# Nanobody mutations against a phage VRR-NUC domain-containing protein

Target, a VRR-NUC domain-containing protein from an uncultured Caudovirales phage: MKELTASQITAQAIKILESRFCFVWRQNNLAVRGRTFTGLKGVPDIIGYQKHTGVSVYCEVKTKTDKVSQYQIDFMNKAKTSGCHCLIATDVDGEVTLKEWPNY

Starting nanobody, numbered sequentially along the chain: EVQLVESGGGLVQPGGSLRLSCAASGRTSSTIFMGWYRQAPGKGRELVAGIYVGAGTAGYADSVKGRFTISRDNAKNTLYLQMNSLRPEDTAVYYCAFESRLSGVLTPNSFDYWGQGTLVTVSS

Predicted starting complex, target first:
């Protein structure tokens, strides 16, 4: 089965979260040639909140070849400790699945 | 693995009430979302109510908001769906699911966290 791109994983993960009563969107944090990146490092690819409670939702997207950076670990561990809902989205044989952010 | 057994379905008149129960056994520590799904004849499964385990908060489909209430008894490891003001369009097989991973595609792995269903019929 062909591997999904990061963009494809992100789009499908957003639909999955929306179907489970979240409001989420894609966070554009990538450095681009000619632009200075001024945001926090390690902010995940998908952010938002659970509709009924306002509890923050963070979901990092990883392809098979992506590594988790220390910046991502630091951000997500702090968020998880603060009570945010922290997830990771991956492609398993063409099916996007979301799991709890692992203990790194 | 988790085993789920739904109960509480039956025949009820429009405007009536039913309370569905979903008893869970096995290891549930990896569960991130618990939901009630329903499937009417000739239609796909739809999520009608769900709880994120961490926050413990409920969400509802627009079609059932204000009429259905999802709740959980952590001590008994049981998920409930109180269904009030029932309508004929609520007729379906109701399934509970404890999801350790969220997917948009129903797969054999997802079925490991699904019960066998309980039929609710709303008819005069």
């Amino acid at each position: 089965m062909k591997e999904l791109t990061a963009s494809q994983i992100t789009a499908q993960a957003i639909k999955i979260l929306e179907s489970r009563f979240c409001f989420v969107w894609r966070q554009n944090n990538l450095a681009v040639r000619g632009r200075t990146f001024t945001g926090l490092k390690g902010v995940p690819d998908i952010i938002g909140y659970q509709k009924h409670t306002g509890v923050s939702v963070y979901c990092e997207v990883k392809t098979k070849t992506d590594k988790v950076s220390q910046y991502q670990i630091d951000f997500m561990n702090k968020a998880k400790t603060s009570g945010c809902h922290c997830l990771i989205a991956t492609d398993v044989d063409g099916e996007v699945t979301l799991k709890e952010w692992p203990n790194y | 693995e988790v085993q789920l057994v739904e109960s509480g379905g039956g025949l009820v008149q429009p405007g009536g009430s039913l309370r569905l129960s979903c008893a869970a056994s096995g290891r549930t520590s990896s569960t991130i979302f618990m939901g009630w799904y329903r499937q009417a004849p000739g239609k796909g499964r739809e999520l009608v109510a769900g709880i994120y385990v961490g926050a413990g908060t409920a969400g509802y489909a627009d079609s059932v908001k204000g009429r259905f209430t999802i709740s959980r008894d952590n001590a008994k490891n049981t998920l409930y769906l109180q269904m009030n003001s029932l309508r004929p369009e609520d007729t379906a097989v109701y399934y509970c699911a404890f999801e350790s991973r969220l997917s948009g595609v129903l797969t054999p792995n997802s079925f490991d966290y699904w019960g066998q269903g309980t039929l609710v019929t709303v008819s005069s």

All structures and outcomes here were computed, and none was measured by experiment.

Design 1. The binder bearing R101Y, L102V and V105Y, all in CDR3, was predicted to engage the target much less tightly than its parent, the starting nanobody. Y101 added target K99 to the arginine's contact with T97, and Y105 stayed against target E95. V102 kept the leucine's backbone hydrogen bond to target L98 and its packing on R20 and L98, and also reached I16. These contacts did not explain the drop.

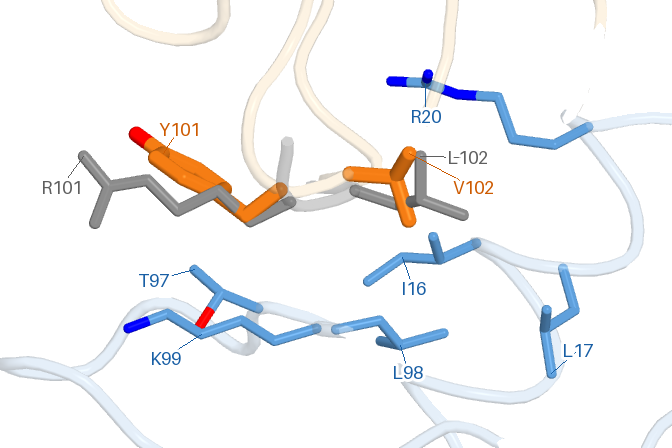
L102V and R101Y near target I16, R20 and T97 to K99, with old side chains in gray, new ones in orange and target residues in blue. The close-ups each come from a single predicted structure, whose polar contacts are dashed; the text goes by what most predictions agree on, which may be fewer bonds.

Design 2. For predicted binding, the CDR2 mutations Y52L, T57L and G59H were together strongly detrimental. Y52 had hydrogen-bonded to the backbone of target R20 and packed against C22, Q50 and H85, whereas the shorter leucine reached only H85. L57 kept its contact with target T53 but lacked the threonine's hydrogen bond to Q50. H59 gained contacts with target F21 and K51, which apparently did not compensate.

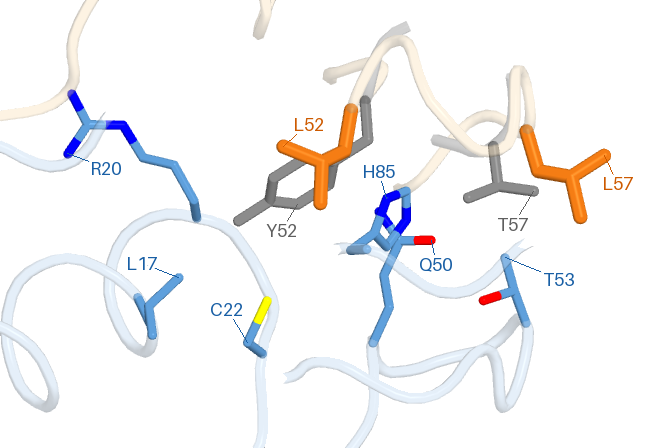
Y52L and T57L near target R20, C22, Q50, T53 and H85.

Design 3. With Y52E and G59P in CDR2 and S100K in CDR3, binding was expected to be far poorer. The binder could not be placed on the target with confidence. S100 had made no steady contact and G59 had only grazed the target, so exchanging the well-packed Y52 ring for a charge was one plausible cause. Proline may also have strained the backbone.

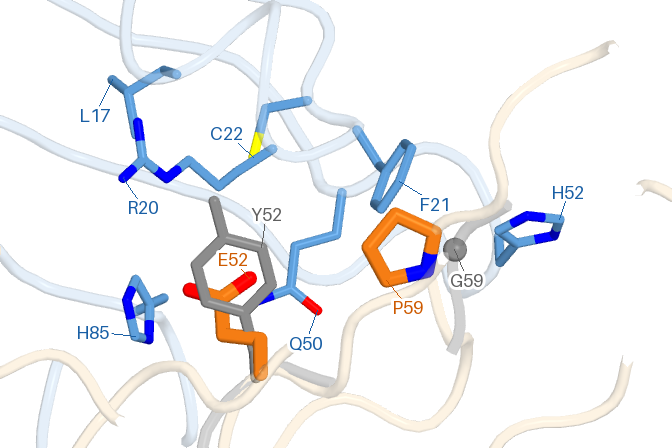
Y52E and G59P, overlaid on the parent's pose, near target R20, F21, C22, Q50, H52 and H85.

Design 4. The F33N, E99K and S103P mutant looked like a large step backward in the model, with no reliable binding position. All three original residues had met target R20: F33 in CDR1 by packing, and E99 and S103 in CDR3 by a salt bridge and a backbone hydrogen bond. Lysine could be expected to repel that arginine, and proline lacked the hydroxyl with which S103 had bonded to target E95.

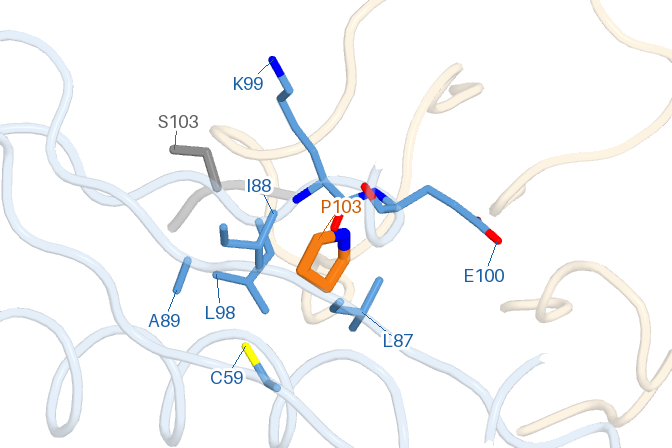
S103P, overlaid on the parent's pose, with target L87 to A89 and L98 to E100.

Design 5. T57L and A58I in CDR2, with D112A in CDR3, gave what was predicted to be a better binder than the parent. L57 gave up the threonine's hydrogen bond to target Q50 but spread across Q50, T53, V55 and H85, a patch that seemed to suit a larger nonpolar side chain. Binder residue 58 gained a backbone hydrogen bond to Q50, while residue 112 made no steady contact before or after. T57L had also been in design 2, so its company evidently mattered. This design became the parent.

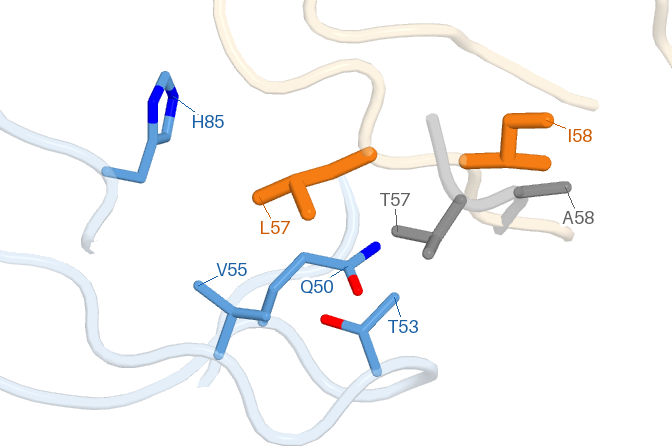
T57L and A58I near target Q50, T53, V55 and H85.

Design 6. The I58L, G59Q and S103N variant, modelled with the target, appeared to be a much weaker binder and had no dependable pose. In the parent, I58 had bonded to target Q50 through its backbone, with G59 lying close to F21, Q50 and H52. Glutamine may have crowded that space, and asparagine may have been too long to reproduce the S103 hydrogen bond to target E95.

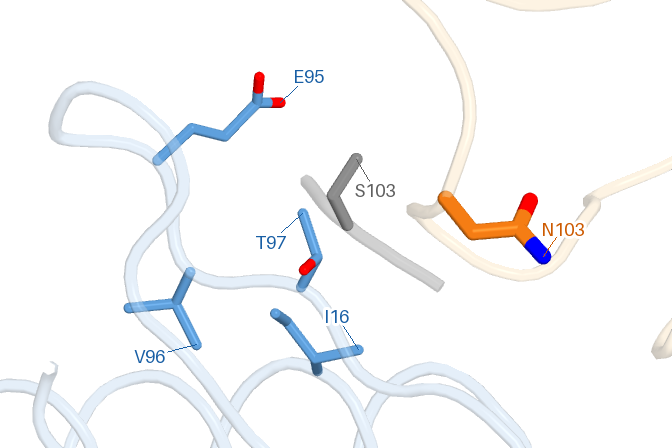
S103N, overlaid on the parent's pose, near target I16, E95, V96 and T97.

Design 7. The binder bearing F33L, R101E and G104A was predicted to hold the target far less tightly than the parent, and its placement was uncertain. R101 had packed on target T97 near the like-charged K99, so glutamate might have seemed a good match. However, the same design removed the F33 ring from target R20 and added a methyl group to CDR3 near target I16, leaving the charge swap impossible to judge alone.

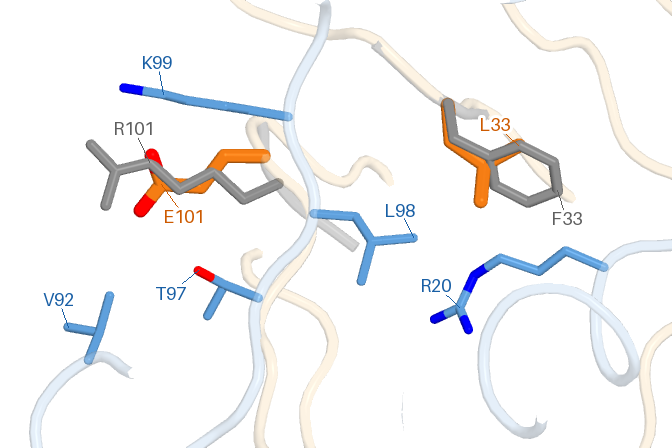
R101E and F33L, overlaid on the parent's pose, near target R20, T97, L98 and K99.

Design 8. In CDR3, the combination of E99K, R101F and L102I was highly detrimental to computed binding. No convincing complex emerged. As in design 4, lysine replaced the acidic partner of target R20, a likely source of trouble. The parent's R101 contact with target T97 was also at stake, and β-branching at binder position 102 may have disturbed the backbone pairing with target L98.

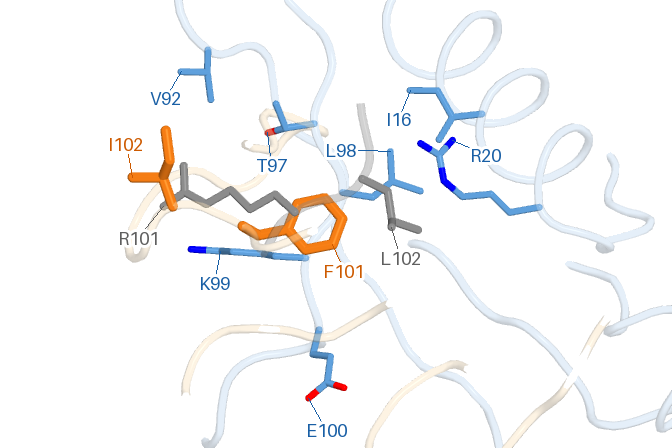
R101F and L102I, overlaid on the parent's pose, near target I16, R20 and T97 to K99.

Design 9. With I58Y, R101L and S110R, binding was predicted to be better than the parent's. L101 packed on target T97 and K99 without setting a positive charge beside the lysine. R110 formed a salt bridge with target E95, where serine had made no steady contact, and Y58 kept the backbone bond to target Q50. Binder S103 also gained a hydrogen bond to the target V96 backbone. Better charge matching along this strand was a plausible reason, though no mutation was tested alone. This design became the parent.

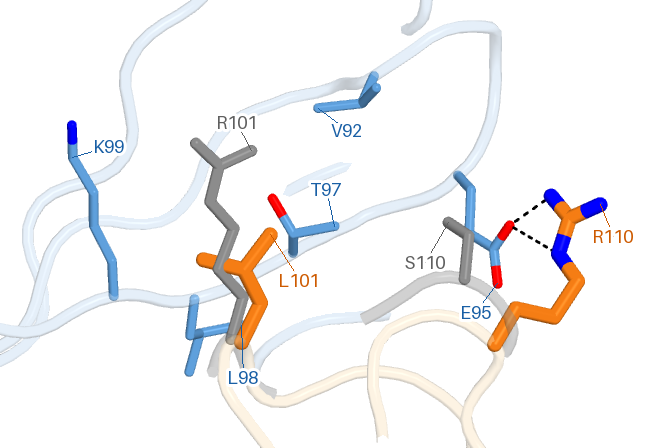
R101L and S110R near target E95, T97, L98 and K99.

Design 10. The G54S, L57I and S103K mutant looked like a major setback in the prediction. K103 made a salt bridge with target E95 but lost the serine's hydrogen bond to the V96 backbone and its packing on T97. I57 no longer reached target H85, and S54 only brushed the surface. The new charge pair apparently could not make up for the closer fit of serine and leucine.

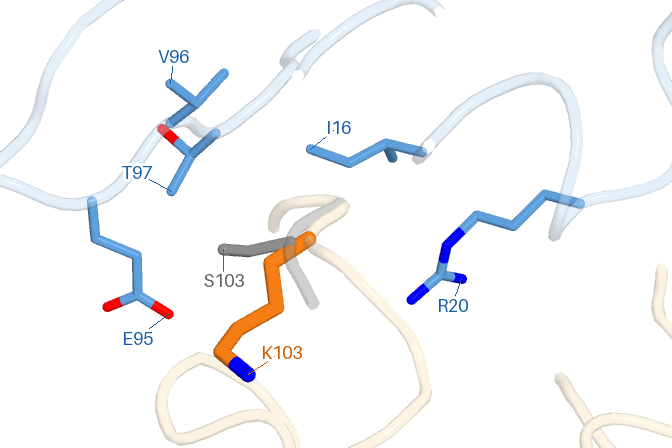
S103K near target I16, R20, E95, V96 and T97.

Design 11. G59F, E99D and R110Y produced what was likely a far poorer binder, which the model could not seat reliably. Aspartate kept the charge of binder E99 but may have been too short to reach target R20, and tyrosine could not replace the R110 salt bridge to target E95. Phenylalanine also added bulk where G59 had lain close to the target.

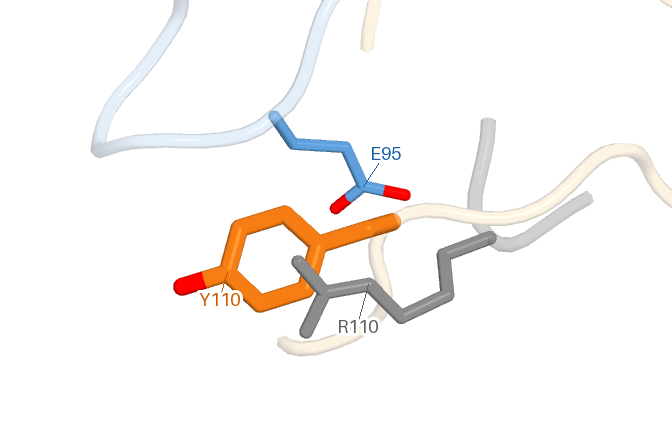
R110Y, overlaid on the parent's pose, beside target E95.

Design 12. The Y52Q, S103H and F111Y variant seemed much weaker in the modelled complex. Q52 hydrogen-bonded to target H85 but lost the tyrosine's contacts with R20 and C22. H103 kept only its backbone bond to target R20, and Y111 touched T97 but no longer E95. Nearby, binder Y58 traded its backbone bond to target Q50 for other contacts, and L57 lost Q50 and V55, suggesting that CDR2 had shifted.

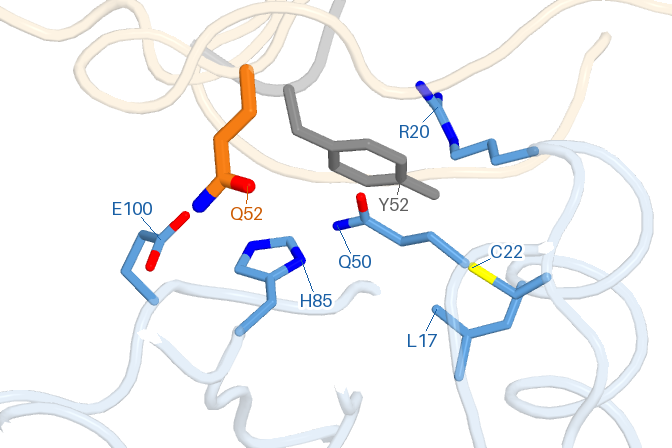
Y52Q near target R20, C22, Q50 and H85.

Design 13. The binder bearing I32L, L57V and E99D was expected to engage the target much less tightly than the parent, and no trustworthy pose was found. The mutations were conservative, but each altered a contact. Valine offered less reach across the target patch covered by L57, aspartate shortened the partner of target R20, and leucine reshaped the CDR1 side chain resting on target E100.

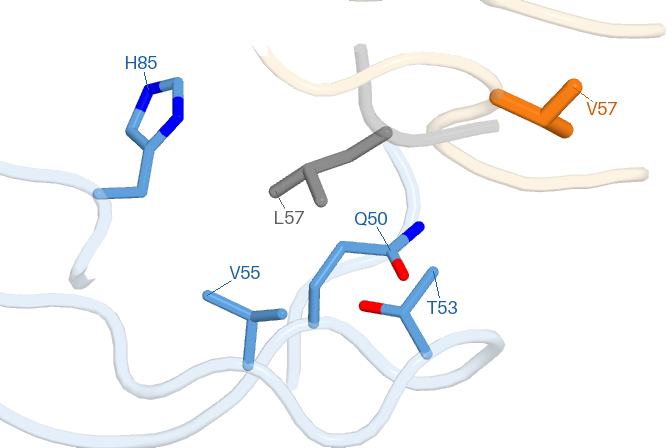
L57V, overlaid on the parent's pose, near target Q50, T53, V55 and H85.

Design 14. For modelled binding, L57Y, V105I and N109E were jointly very detrimental, leaving the binder's position unresolved. Tyrosine may have been too large for the patch that L57 occupied. In the parent's CDR3, V105 had rested on target helix residues K15 and I16, and N109 had only skimmed R20. The cause could not be narrowed down.

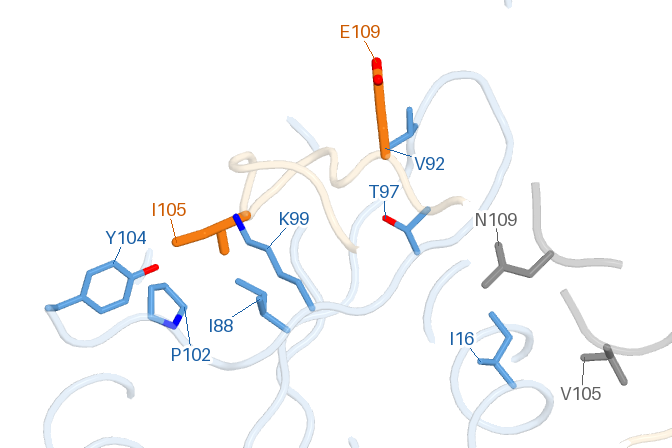
V105I and N109E, overlaid on the parent's pose, with target I16, I88, V92, T97 and K99.

Design 15. Once F33Y, Y52F and G59Y were made, predicted binding was far poorer, with no credible docked arrangement. Phenylalanine kept the ring of Y52 but lacked the hydroxyl for its bond to the target R20 backbone. Y33 added a hydroxyl to a ring that had packed on R20, and Y59 again put bulk in place of glycine. Any of these could have contributed.

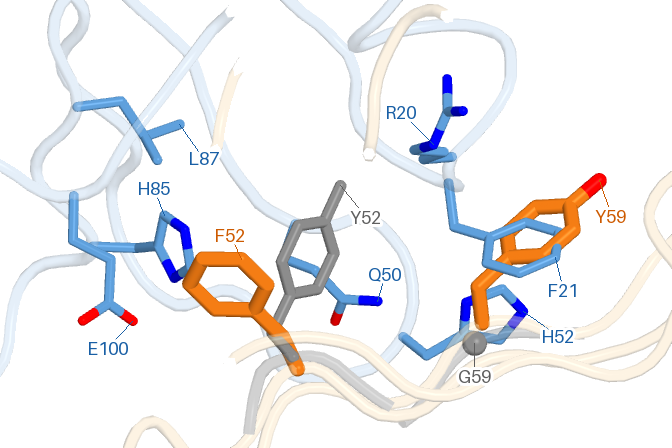
Y52F and G59Y, overlaid on the parent's pose, near target R20, F21, Q50, H52 and H85.

Design 16. The G54T, Y58H and G104A mutant looked like a step backward in the calculations, though not a drastic one. T54 gained a hydrogen bond to target E100, and H58 kept the backbone bond to target Q50. However, A104 lost the glycine's backbone bond to target R20, and its neighbours S103 and V105 lost contacts with target V96 and K15. This suggested that the CDR3 loop fitted best with glycine there.

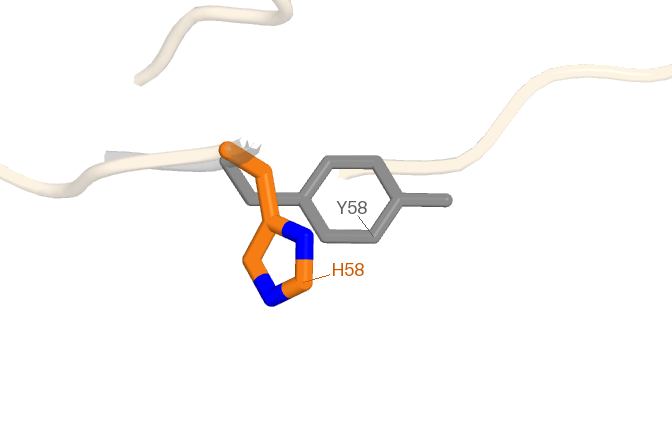
Y58H, with no target residue close enough to be drawn.

Design 17. I32T, Y52M and R110S yielded what was probably a much poorer binder in the model. T32 and M52 made only glancing contact with target E100 and H85, respectively, and the Y52 hydrogen bond to target R20 was gone. Returning to S110 removed the salt bridge to target E95. Binder S103 and G104 also lost hydrogen bonds, so the loosening seemed to spread through CDR3.

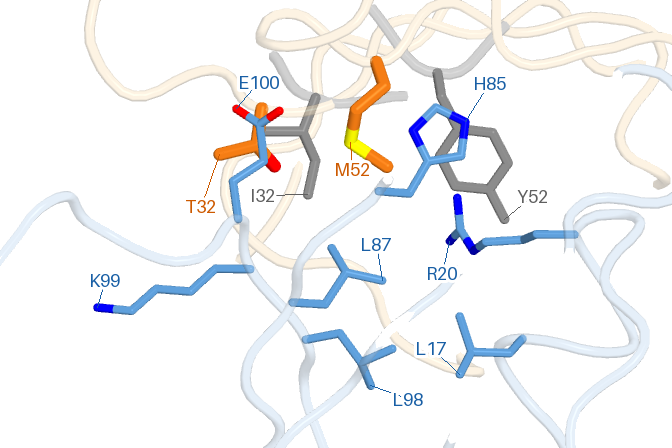
Y52M and I32T near target R20, H85 and E100.

Design 18. The I32V, G59M and G104S variant appeared far weaker when modelled with the target, and it settled into no reliable position. Valine shortened the side chain that had packed on target E100. The other mutations gave side chains to two binder glycines, G59 near target F21 and H52, and G104, whose backbone had bonded to target R20. Crowding or lost flexibility may have been responsible.

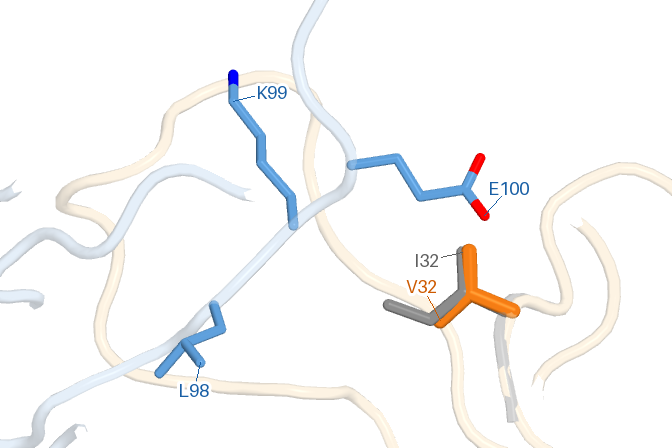
I32V, overlaid on the parent's pose, near target L98, K99 and E100.

Design 19. The binder bearing L57T, L101T and N109Q was predicted to engage the target less tightly than the parent. T57 regained its hydrogen bond to target Q50 but lost V55 and H85, while T101 touched target K99 without T97. Q109 made no steady contact. Binder Y58, S103 and G104 each lost a hydrogen bond as well, consistent with the two leucines having helped to seat their loops.

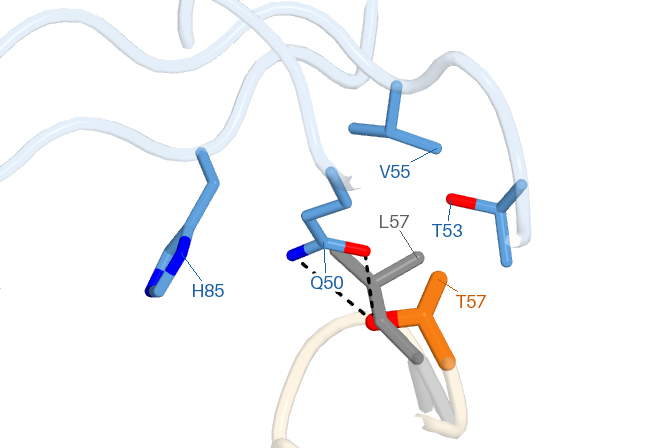
L57T near target Q50, T53, V55 and H85.

The best overall was design 9, which carried T57L, A58Y, R101L, S110R and D112A relative to the start. It had a confidently modelled interface and was predicted to bind far better than the starting nanobody.

Final sequence: EVQLVESGGGLVQPGGSLRLSCAASGRTSSTIFMGWYRQAPGKGRELVAGIYVGAGLYGYADSVKGRFTISRDNAKNTLYLQMNSLRPEDTAVYYCAFESLLSGVLTPNRFAYWGQGTLVTVSS

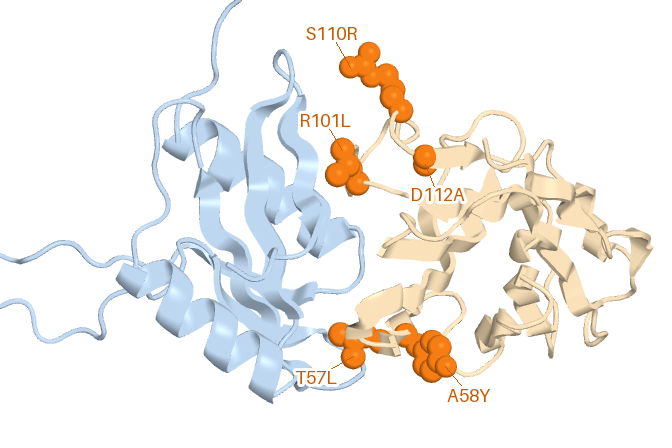
The final complex, with the target in pale blue, the binder in pale orange and side chains that differ from the start as orange spheres.

The predictions favored a binder built around target R20, with glutamate at binder position 99 for the salt bridge, F33, L47 and L102 packed against the arginine, and tyrosine at 52 bonded to its backbone. Along the target's E95 to E100 strand, they favored backbone pairing through L102, a small hydrogen-bonding serine at 103, arginine at 110 opposite E95, leucine at 101 beside T97 and K99, and isoleucine at 32 against E100. The target patch of Q50, T53, V55 and H85 was best covered by leucine at binder position 57. Position 58 bonded to Q50 through its backbone and appeared less particular about its side chain.

The predictions argued against shortening or reversing the charge of binder E99, replacing F33, Y52 or S103, and adding side chains at G59 or G104. An added salt bridge or hydrogen bond did not rescue designs that lost existing contacts. Because every design combined three mutations, these preferences remain inferences from combinations.